Mutating a nanobody against a YCII-related domain-containing protein

The target was a YCII-related domain-containing protein from the Terrabacteria group.

Target sequence, possibly a single domain: MAYFVLKFVPHRPDFPADLSDAESSVMNEHFAYWQKRLKDGVAVVYGPVGDPAGVWGLAVVEVGAHADALALRDGDPVVAGGLGVTEVYPMLNALVR

Starting nanobody, numbered sequentially rather than by an antibody scheme: QVQLVESGGGLVQAGGSLRLSCAASGSIDDLVSMGWYRQAPGKQRELVAAIRVGDRLKYADSVKGRFTLSRDNAKNTVYLQMNSLKPEDTAVYYCNVVLLGVYWGQGTQVTVSS

This is the structural model for those sequences.
């Protein structure tokens, strides 16, 4: 098993302020998507990061291969819905509980 | 689920003032954004004012200098002080909270008569 960082970077720096109705719907699907991955043990941690330059989303996942992490990226409603892009990085080492 | 309790809407004459309140029923320690949107008849819902992580404020250009957003941290409540109201401010005002979910209030009507 390997660990990967998924960093969702919204297209605008004031996100999630000023959401359209469509964006609000996608955001709720996005939260449900990761809550399920937490329950299934795929996600180790998930949440918004309070970066002064603008909020971004963090997920750390435990999966068998890099391709599995890319599939999690592509399945994320905020990626499919075009609200931003998700960067995927392998963790070189991980210490976990 | 977060429940939002809105108050403070009503009818006011042009040049008058109103104060809107939005209190969250659950913890908002992980608040990403809280604030107000409005929707006038036949228009899309638009942002009025929001407070984000680090007490960073954003106002719509049309309300800058007239509206003031503030937060009472002890009460998990956000206030919108609306001064120098214009008929163009007439709309349903919606409280919005973003946490690990996007939550909306039921809306409160603000009507500004000329």
């Amino acid at each position: 098993m390997a660990y990967f960082v998924l960093k969702f970077v919204p297209h605008r720096p004031d996100f999630p302020a000023d959401l359209s109705d469509a964006e609000s719907s996608v955001m709720n699907e996005h939260f449900a998507y990761w809550q399920k991955r937490l329950k299934d043990g795929v996600a180790v941690v998930y949440g918004p990061v309070g970066d002064p330059a603008g909020v971004w989303g963090l997920a750390v996942v435990e999966v068998g291969a890099h391709a599995d992490a890319l599939a999690l990226r592509d399945g994320d409603p905020v990626v499919a819905g075009g609200l931003g892009v998700t960067e995927v990085y392998p963790m070189l080492n991980a210490l976990v509980r | 689920q977060v429940q939002l309790v809105e108050s403070g809407g009503g009818l006011v004459q042009a040049g008058g003032s109103l104060r809107l309140s939005c209190a969250a029923s659950g913890s908002i320690d992980d608040l990403v954004s809280m604030g107000w949107y409005r929707q006038a008849p036949g228009k899309q819902r638009e942002l009025v004012a929001a407070i984000r992580v680090g007490d960073r404020l954003k106002y719509a250009d049309s309300v800058k200098g007239r509206f003031t957003l503030s937060r009472d941290n002890a009460k998990n409540t956000v206030y919108l002080q609306m001064n120098s109201l214009k008929p163009e401010d007439t709309a349903v005002y919606y409280c919005n909270v973003v946490l690990l979910g996007v939550y909306w209030g039921q809306g409160t009507q603000v009507t500004v008569s000329s």

Every structure and outcome here came from computational prediction, and none from an assay.

The first candidate carried Leu100Ala in CDR3, where the leucine had rested against the target's Phe31 and Tyr46. On this prediction, the mutation would make binding weaker. Alanine only grazed target Phe31 and Gln35, probably because a methyl group was too short to cover the aromatic patch.

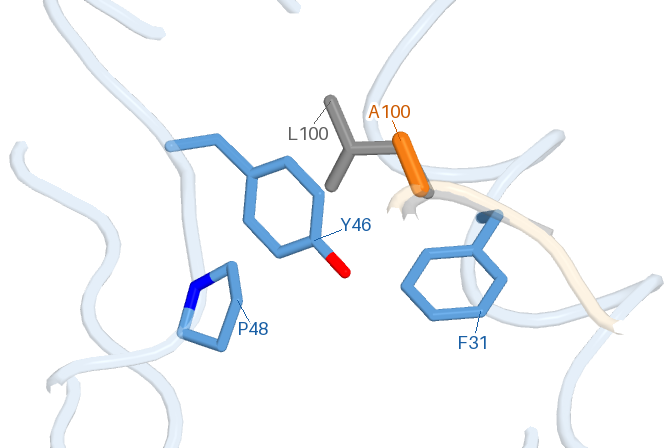
Leu100Ala beside target Phe31, Tyr46 and Pro48, with the old side chain gray, the new one orange and target residues blue. The close-ups each come from a single predicted structure, whose polar contacts are dashed; the text counts only contacts that most of the models share.

The next candidate combined Val32Asn, Val53Ile and Gly101Ser, one in each CDR. Val32 had touched target Pro16, Pro48 and Val55, Val53 had met target Gly50 and Val55, and Gly101 had brushed target Asn28 and Phe31. Upon these mutations, the complex was predicted to form far less readily. No reliable pose emerged. A polar amide among Val32's nonpolar partners was a plausible cause, but was not tested alone.

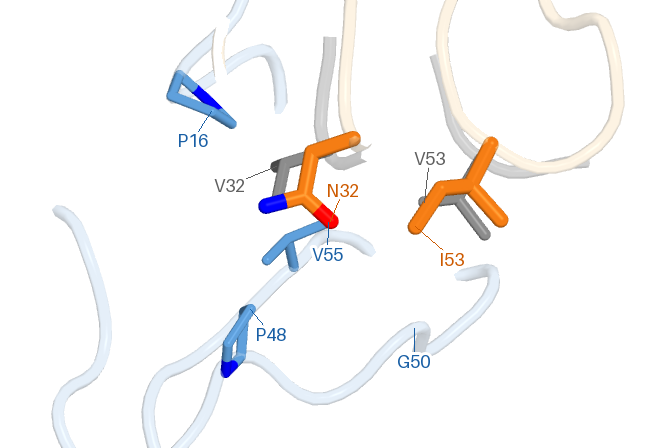
Val32Asn and Val53Ile with target Pro16, Pro48, Gly50 and Val55.

Val32Ser came with Ser33His and Arg56Tyr. Beside Val32's nonpolar site, Ser33 had lightly touched target Pro16 and Ala17, while Arg56 in CDR2 had hydrogen-bonded to the backbone of target Pro52. Predicted affinity stood far below that of the parent sequence, the best design so far. The binder could not be placed with confidence, leaving the cause uncertain, although Val32 had again become polar.

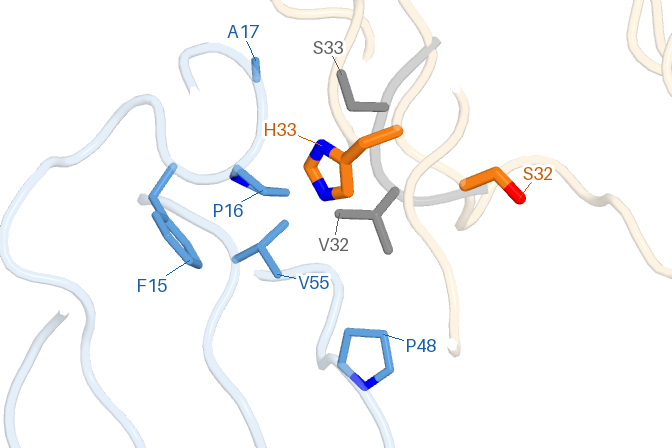
Val32Ser and Ser33His with target Pro16, Ala17, Pro48 and Val55.

Lys58Phe replaced a CDR2 lysine that had formed a salt bridge with target Asp14. Binding was predicted to be much weaker. There was no dependable pose to inspect, but an uncharged ring could not pair with a carboxylate, suggesting that the salt bridge mattered.

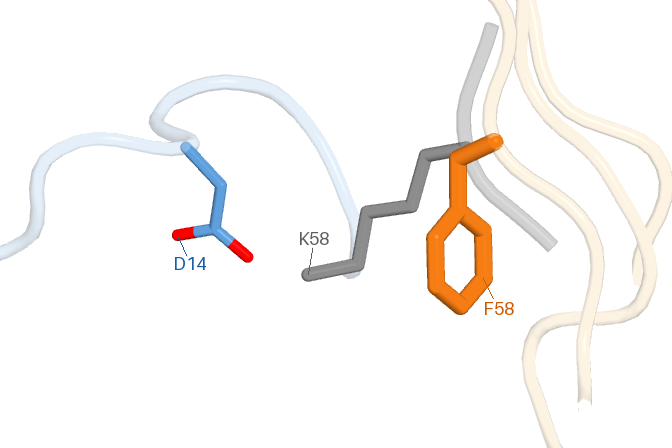
Lys58Phe with target Asp14.

Arg52Lys, Leu100Met and Val102Ile were tried together. Arg52 had touched target Asp14 and Ala17, Leu100 the aromatic patch, and Val102 target Leu19, Met27 and Asn28. The modelled complex formed about as readily, so the parent sequence stayed. Lys52 added a salt bridge to target Asp14, Met100 lay along target Tyr46, Gly47 and Pro48, and Ile102 reached target Ser24 and Phe31. Hydrogen bonds lost to target Asn28 and Asp18 may have offset these gains.

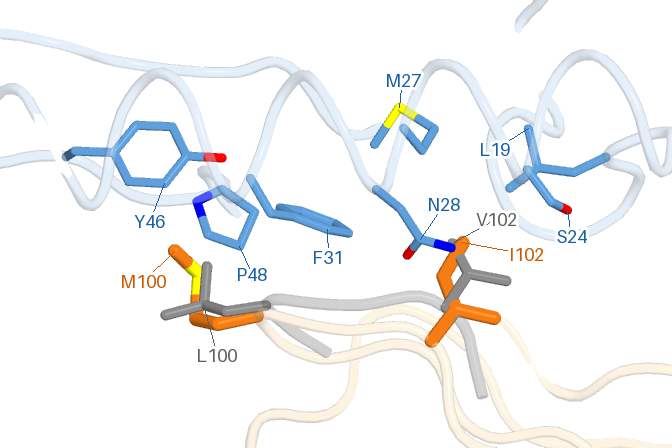
Val102Ile and Leu100Met with target Met27, Asn28, Phe31 and Tyr46.

Arg56Val removed the arginine that had bonded to the backbone of target Pro52. Computed affinity stood above that of the parent sequence, and the mutation was carried forward. Val56 only skimmed target Asp14. Binder Ala50 gained contact with target Ala17, while binder Tyr37 and Arg52 let go of target Asp18 and Asp14, respectively. These shifts did not clearly explain the gain.

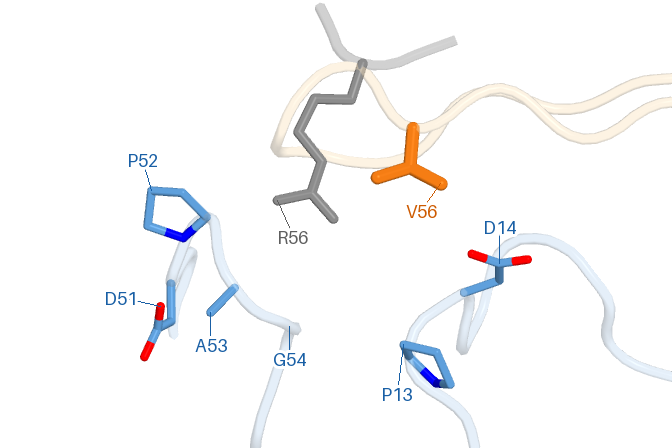
Arg56Val with target Pro13, Asp14 and Pro52.

On this new parent sequence came Val32Thr, Ser33Ile and Gly101Met. Val32 and Ser33 had both leaned on target Pro16, and Gly101 had scarcely reached target Asn28 and Phe31. On this prediction, the set would make binding far weaker. Ile33 still met target Pro16 and Met101 settled against target Asn28 and Phe31, but Thr32 held no stable contact. Losing that nonpolar anchor may have outweighed the added CDR3 packing.

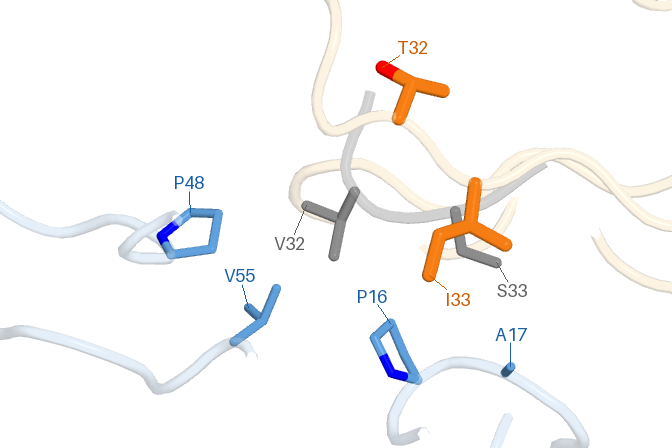
Ser33Ile and Val32Thr with target Pro16, Ala17, Pro48 and Val55.

Ser33Thr, made alone, added a methyl group to the serine beside target Pro16. The complex was predicted to form far less readily. Thr33 touched target Pro16 and Ala17, but its neighbor Val32 lost target Pro16 and Pro48. The branched side chain apparently crowded Val32 away from its partners.

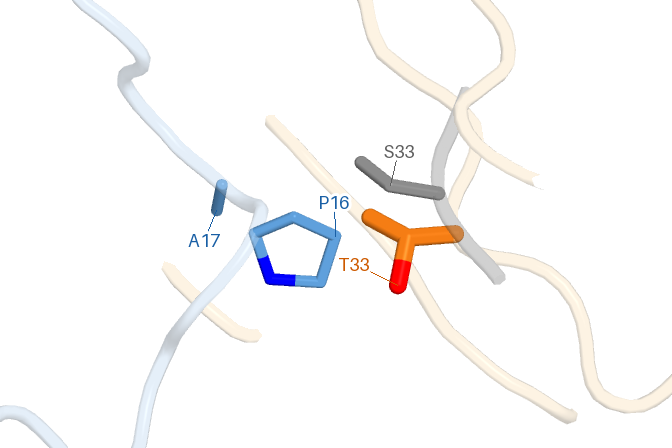
Ser33Thr with target Pro16 and Ala17.

Another candidate joined Ser33Asn, Val53Thr and Val102Thr. Ser33 had rested on target Pro16, Val53 had grazed target Gly50 and Val55, and Val102 had met target Ser24 and Asn28. Expected affinity fell far below that of the parent sequence. Without a trustworthy pose, crowding at position 33 could not be separated from the effect of making both valines polar.

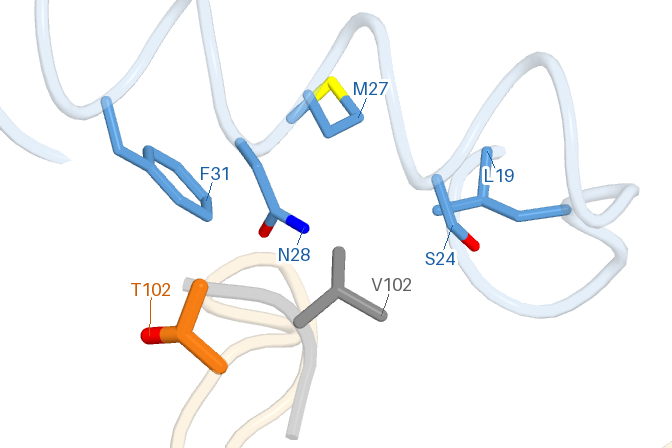
Val102Thr with target Leu19, Ser24, Met27 and Asn28.

Arg52Leu changed a CDR2 arginine that, in this parent sequence, had hydrogen-bonded to the backbone of target Pro13 and lain against target Pro16, Ala17 and Val55. The prediction was for weaker binding. Leu52 kept only target Ala17, so in this setting it probably could not make up for the arginine's reach and hydrogen bond.

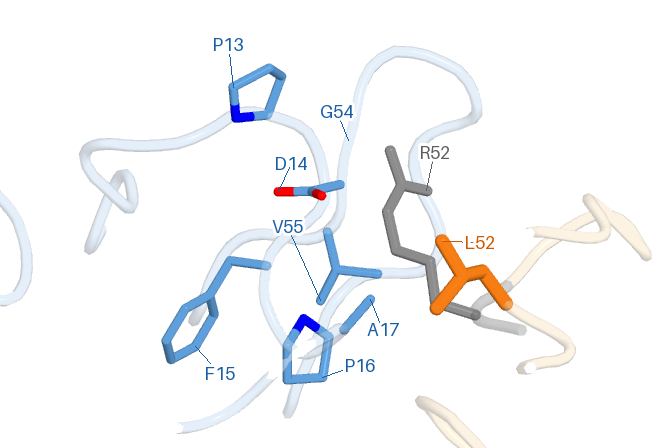
Arg52Leu with target Pro13, Pro16, Ala17 and Val55.

Arg52Leu was then combined with Asp30Gly and Val98Ile. Asp30 had made no lasting contact, and Val98 had touched target Pro16. Upon these mutations, the modelled complex formed less readily. Leu52 met target Asp14 and Ala17, and Ile98 extended to target Leu19, but this packing seemingly did not repay the loss of the arginine's contacts.

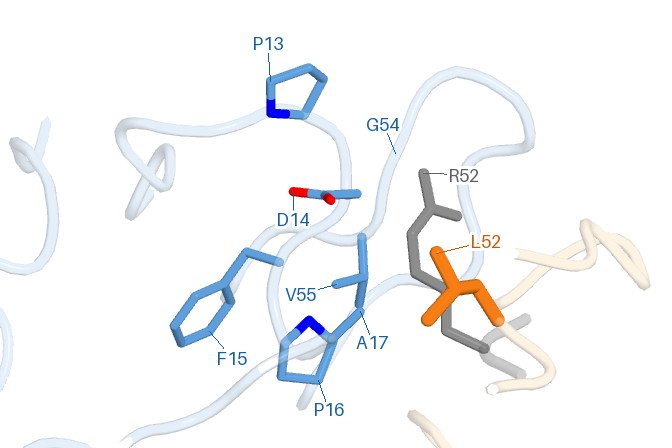
Arg52Leu with target Pro13, Asp14, Pro16 and Ala17.

Ser33Thr, Arg52Gly and Gly101Ala altered the serine on target Pro16, the arginine bonded to target Pro13 and the glycine near target Phe31. Predicted affinity stood far below that of the parent sequence. Ala101 rested on target Phe31, but Gly52 made no steady contact and binder Val32 lost its partners. The Val32 loss resembled that seen with Ser33Thr alone, making threonine a likely contributor.

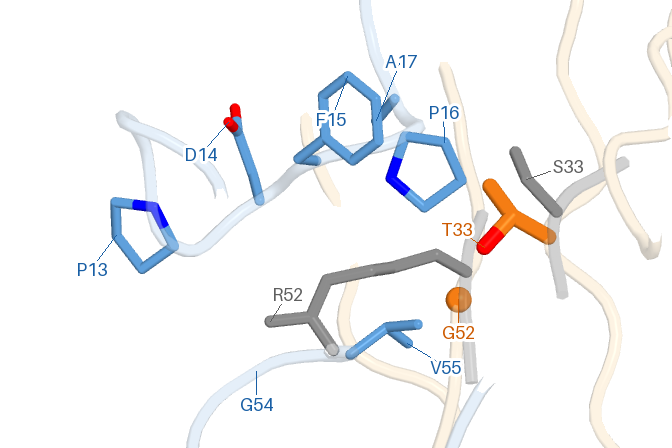
Arg52Gly and Ser33Thr with target Pro13, Pro16, Ala17 and Val55.

Gly101Ala was next made by itself, at the glycine that had brushed target Asn28 and Phe31. On this prediction, it would make binding stronger, and it joined Val56 in the parent sequence. The new methyl group lay against target Phe31, plausibly filling a small nonpolar gap, and binder Tyr37 regained its hydrogen bond to target Asp18. The accompanying mutations had apparently masked this benefit in the previous candidate.

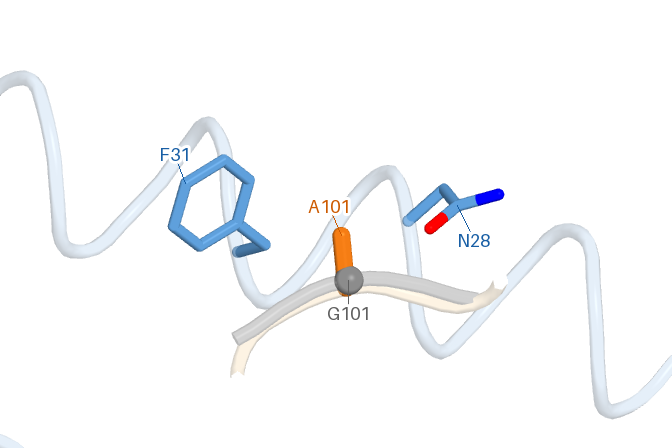
Gly101Ala with target Asn28 and Phe31.

Ser33Thr was repeated with Ala101 in place and the serine still against target Pro16. The complex was again predicted to form far less readily. Thr33 added target Ala17, while binder Val32 lost target Pro16, Pro48 and Val55, supporting the inference that position 33 had little room to spare.

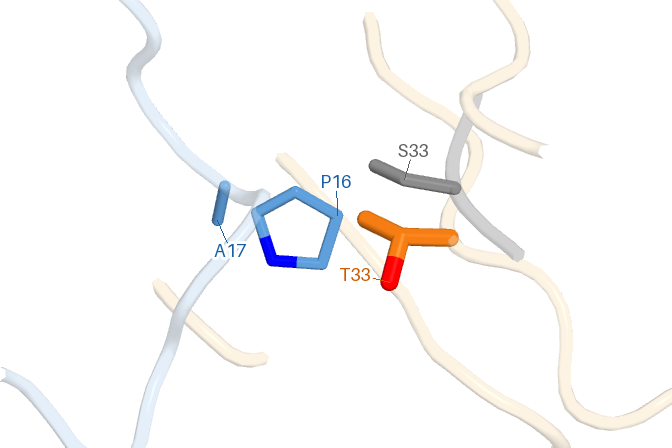
Ser33Thr beside target Pro16 and Ala17.

Leu31Ala, Arg52Leu and the reversion Val56Arg followed together. Neither Leu31 nor Val56 had held the target steadily, whereas Arg52 had engaged target Pro13, Asp14, Pro16 and Val55. Computed affinity rose above that of the parent sequence, and all three mutations were kept. Leu52 touched target Asp14 and Ala17, Arg56 grazed target Pro13 and Pro52, and Ala31 made no stable contact. These contacts did not explain the gain. Leu52 and Arg56 had each been the poorer choice earlier, so their value may have depended on the surrounding sequence.

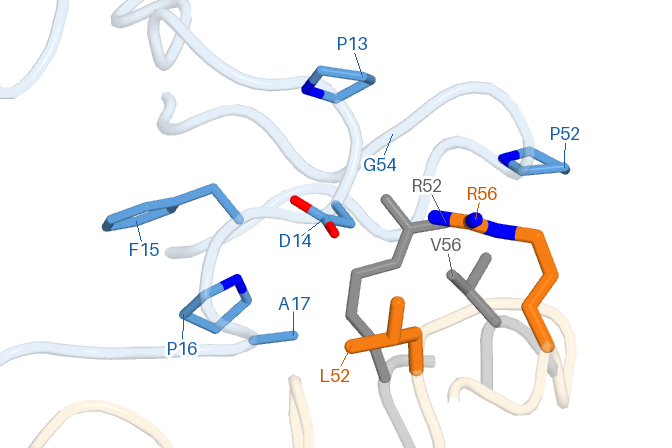
Arg52Leu and Val56Arg with target Pro13, Asp14, Ala17 and Pro52.

Asp29Ala removed a CDR1 charge that had no steady partner on the target. Binding was predicted to be about the same, and the mutation was not kept. Alanine found no partner either, consistent with a position outside the interface.

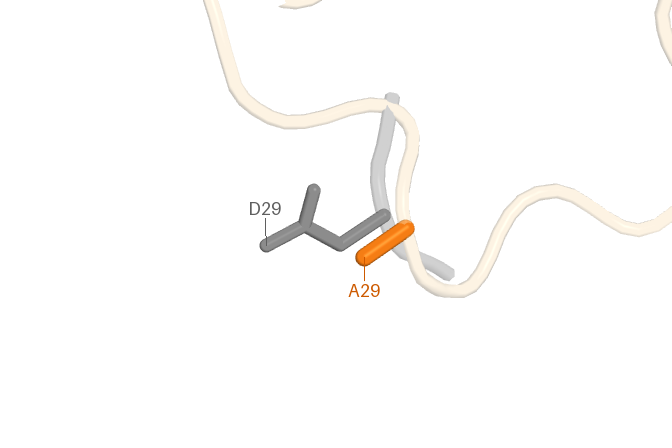
Asp29Ala, with no target residue near enough to draw.

Val98Phe, Leu100Ser and Ala101Leu reworked CDR3, where Val98 had touched target Pro16, Leu100 target Phe31 and Tyr46, and Ala101 target Phe31. The modelled complex formed less readily. Phe98 added target Leu19 and Met27, and Leu101 added target Asn28, but Ser100 fell short of target Tyr46 and binder Trp104 lost a hydrogen bond to target Ser24. Shortening position 100 may have been costly again, though it was not isolated here.

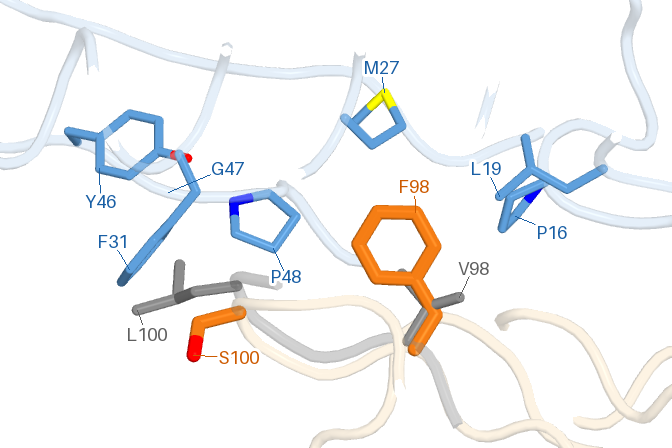
Val98Phe and Leu100Ser with target Pro16, Leu19, Met27, Phe31 and Tyr46.

The best design carried Leu31Ala, Arg52Leu and Gly101Ala, with position 56 back at arginine, and was predicted to bind far better than the starting nanobody.

Its sequence was: QVQLVESGGGLVQAGGSLRLSCAASGSIDDAVSMGWYRQAPGKQRELVAAILVGDRLKYADSVKGRFTLSRDNAKNTVYLQMNSLKPEDTAVYYCNVVLLAVYWGQGTQVTVSS

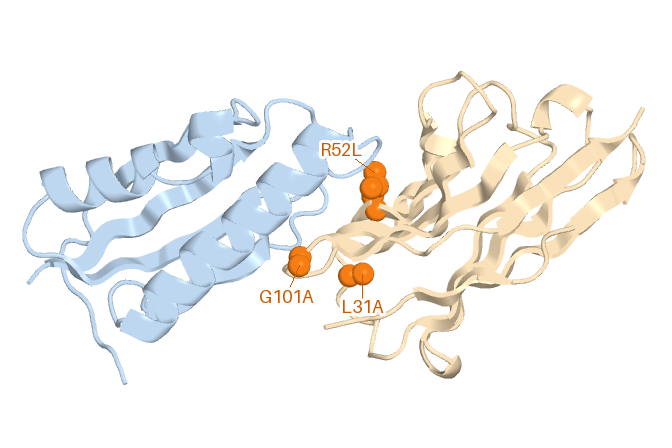
The whole final complex, with the target pale blue, the binder pale orange and side chains that differ from the start as orange spheres.

Overall, the predictions favored closely fitted nonpolar side chains on the binder: Val32 against target Pro16, Pro48 and Val55, Val98 against Pro16, a long residue such as Leu100 across Phe31 and Tyr46, a small Ala101 on Phe31, and Val102 against Leu19 and Met27. They also favored a positive Lys58 opposite target Asp14. The best design retained polar framework contacts, from Tyr37 to the backbone of target Asp18 and Leu19, from Arg45 to target Asp21, and from Trp104 to target Ser24.

The predictions argued against enlarging binder Ser33, shortening Leu100 or replacing Lys58 with an aromatic ring. Polar residues at position 32 also fared poorly, though only tested in combinations. Leucine at position 52 was favored only in the company of Ala31, Arg56 and Ala101.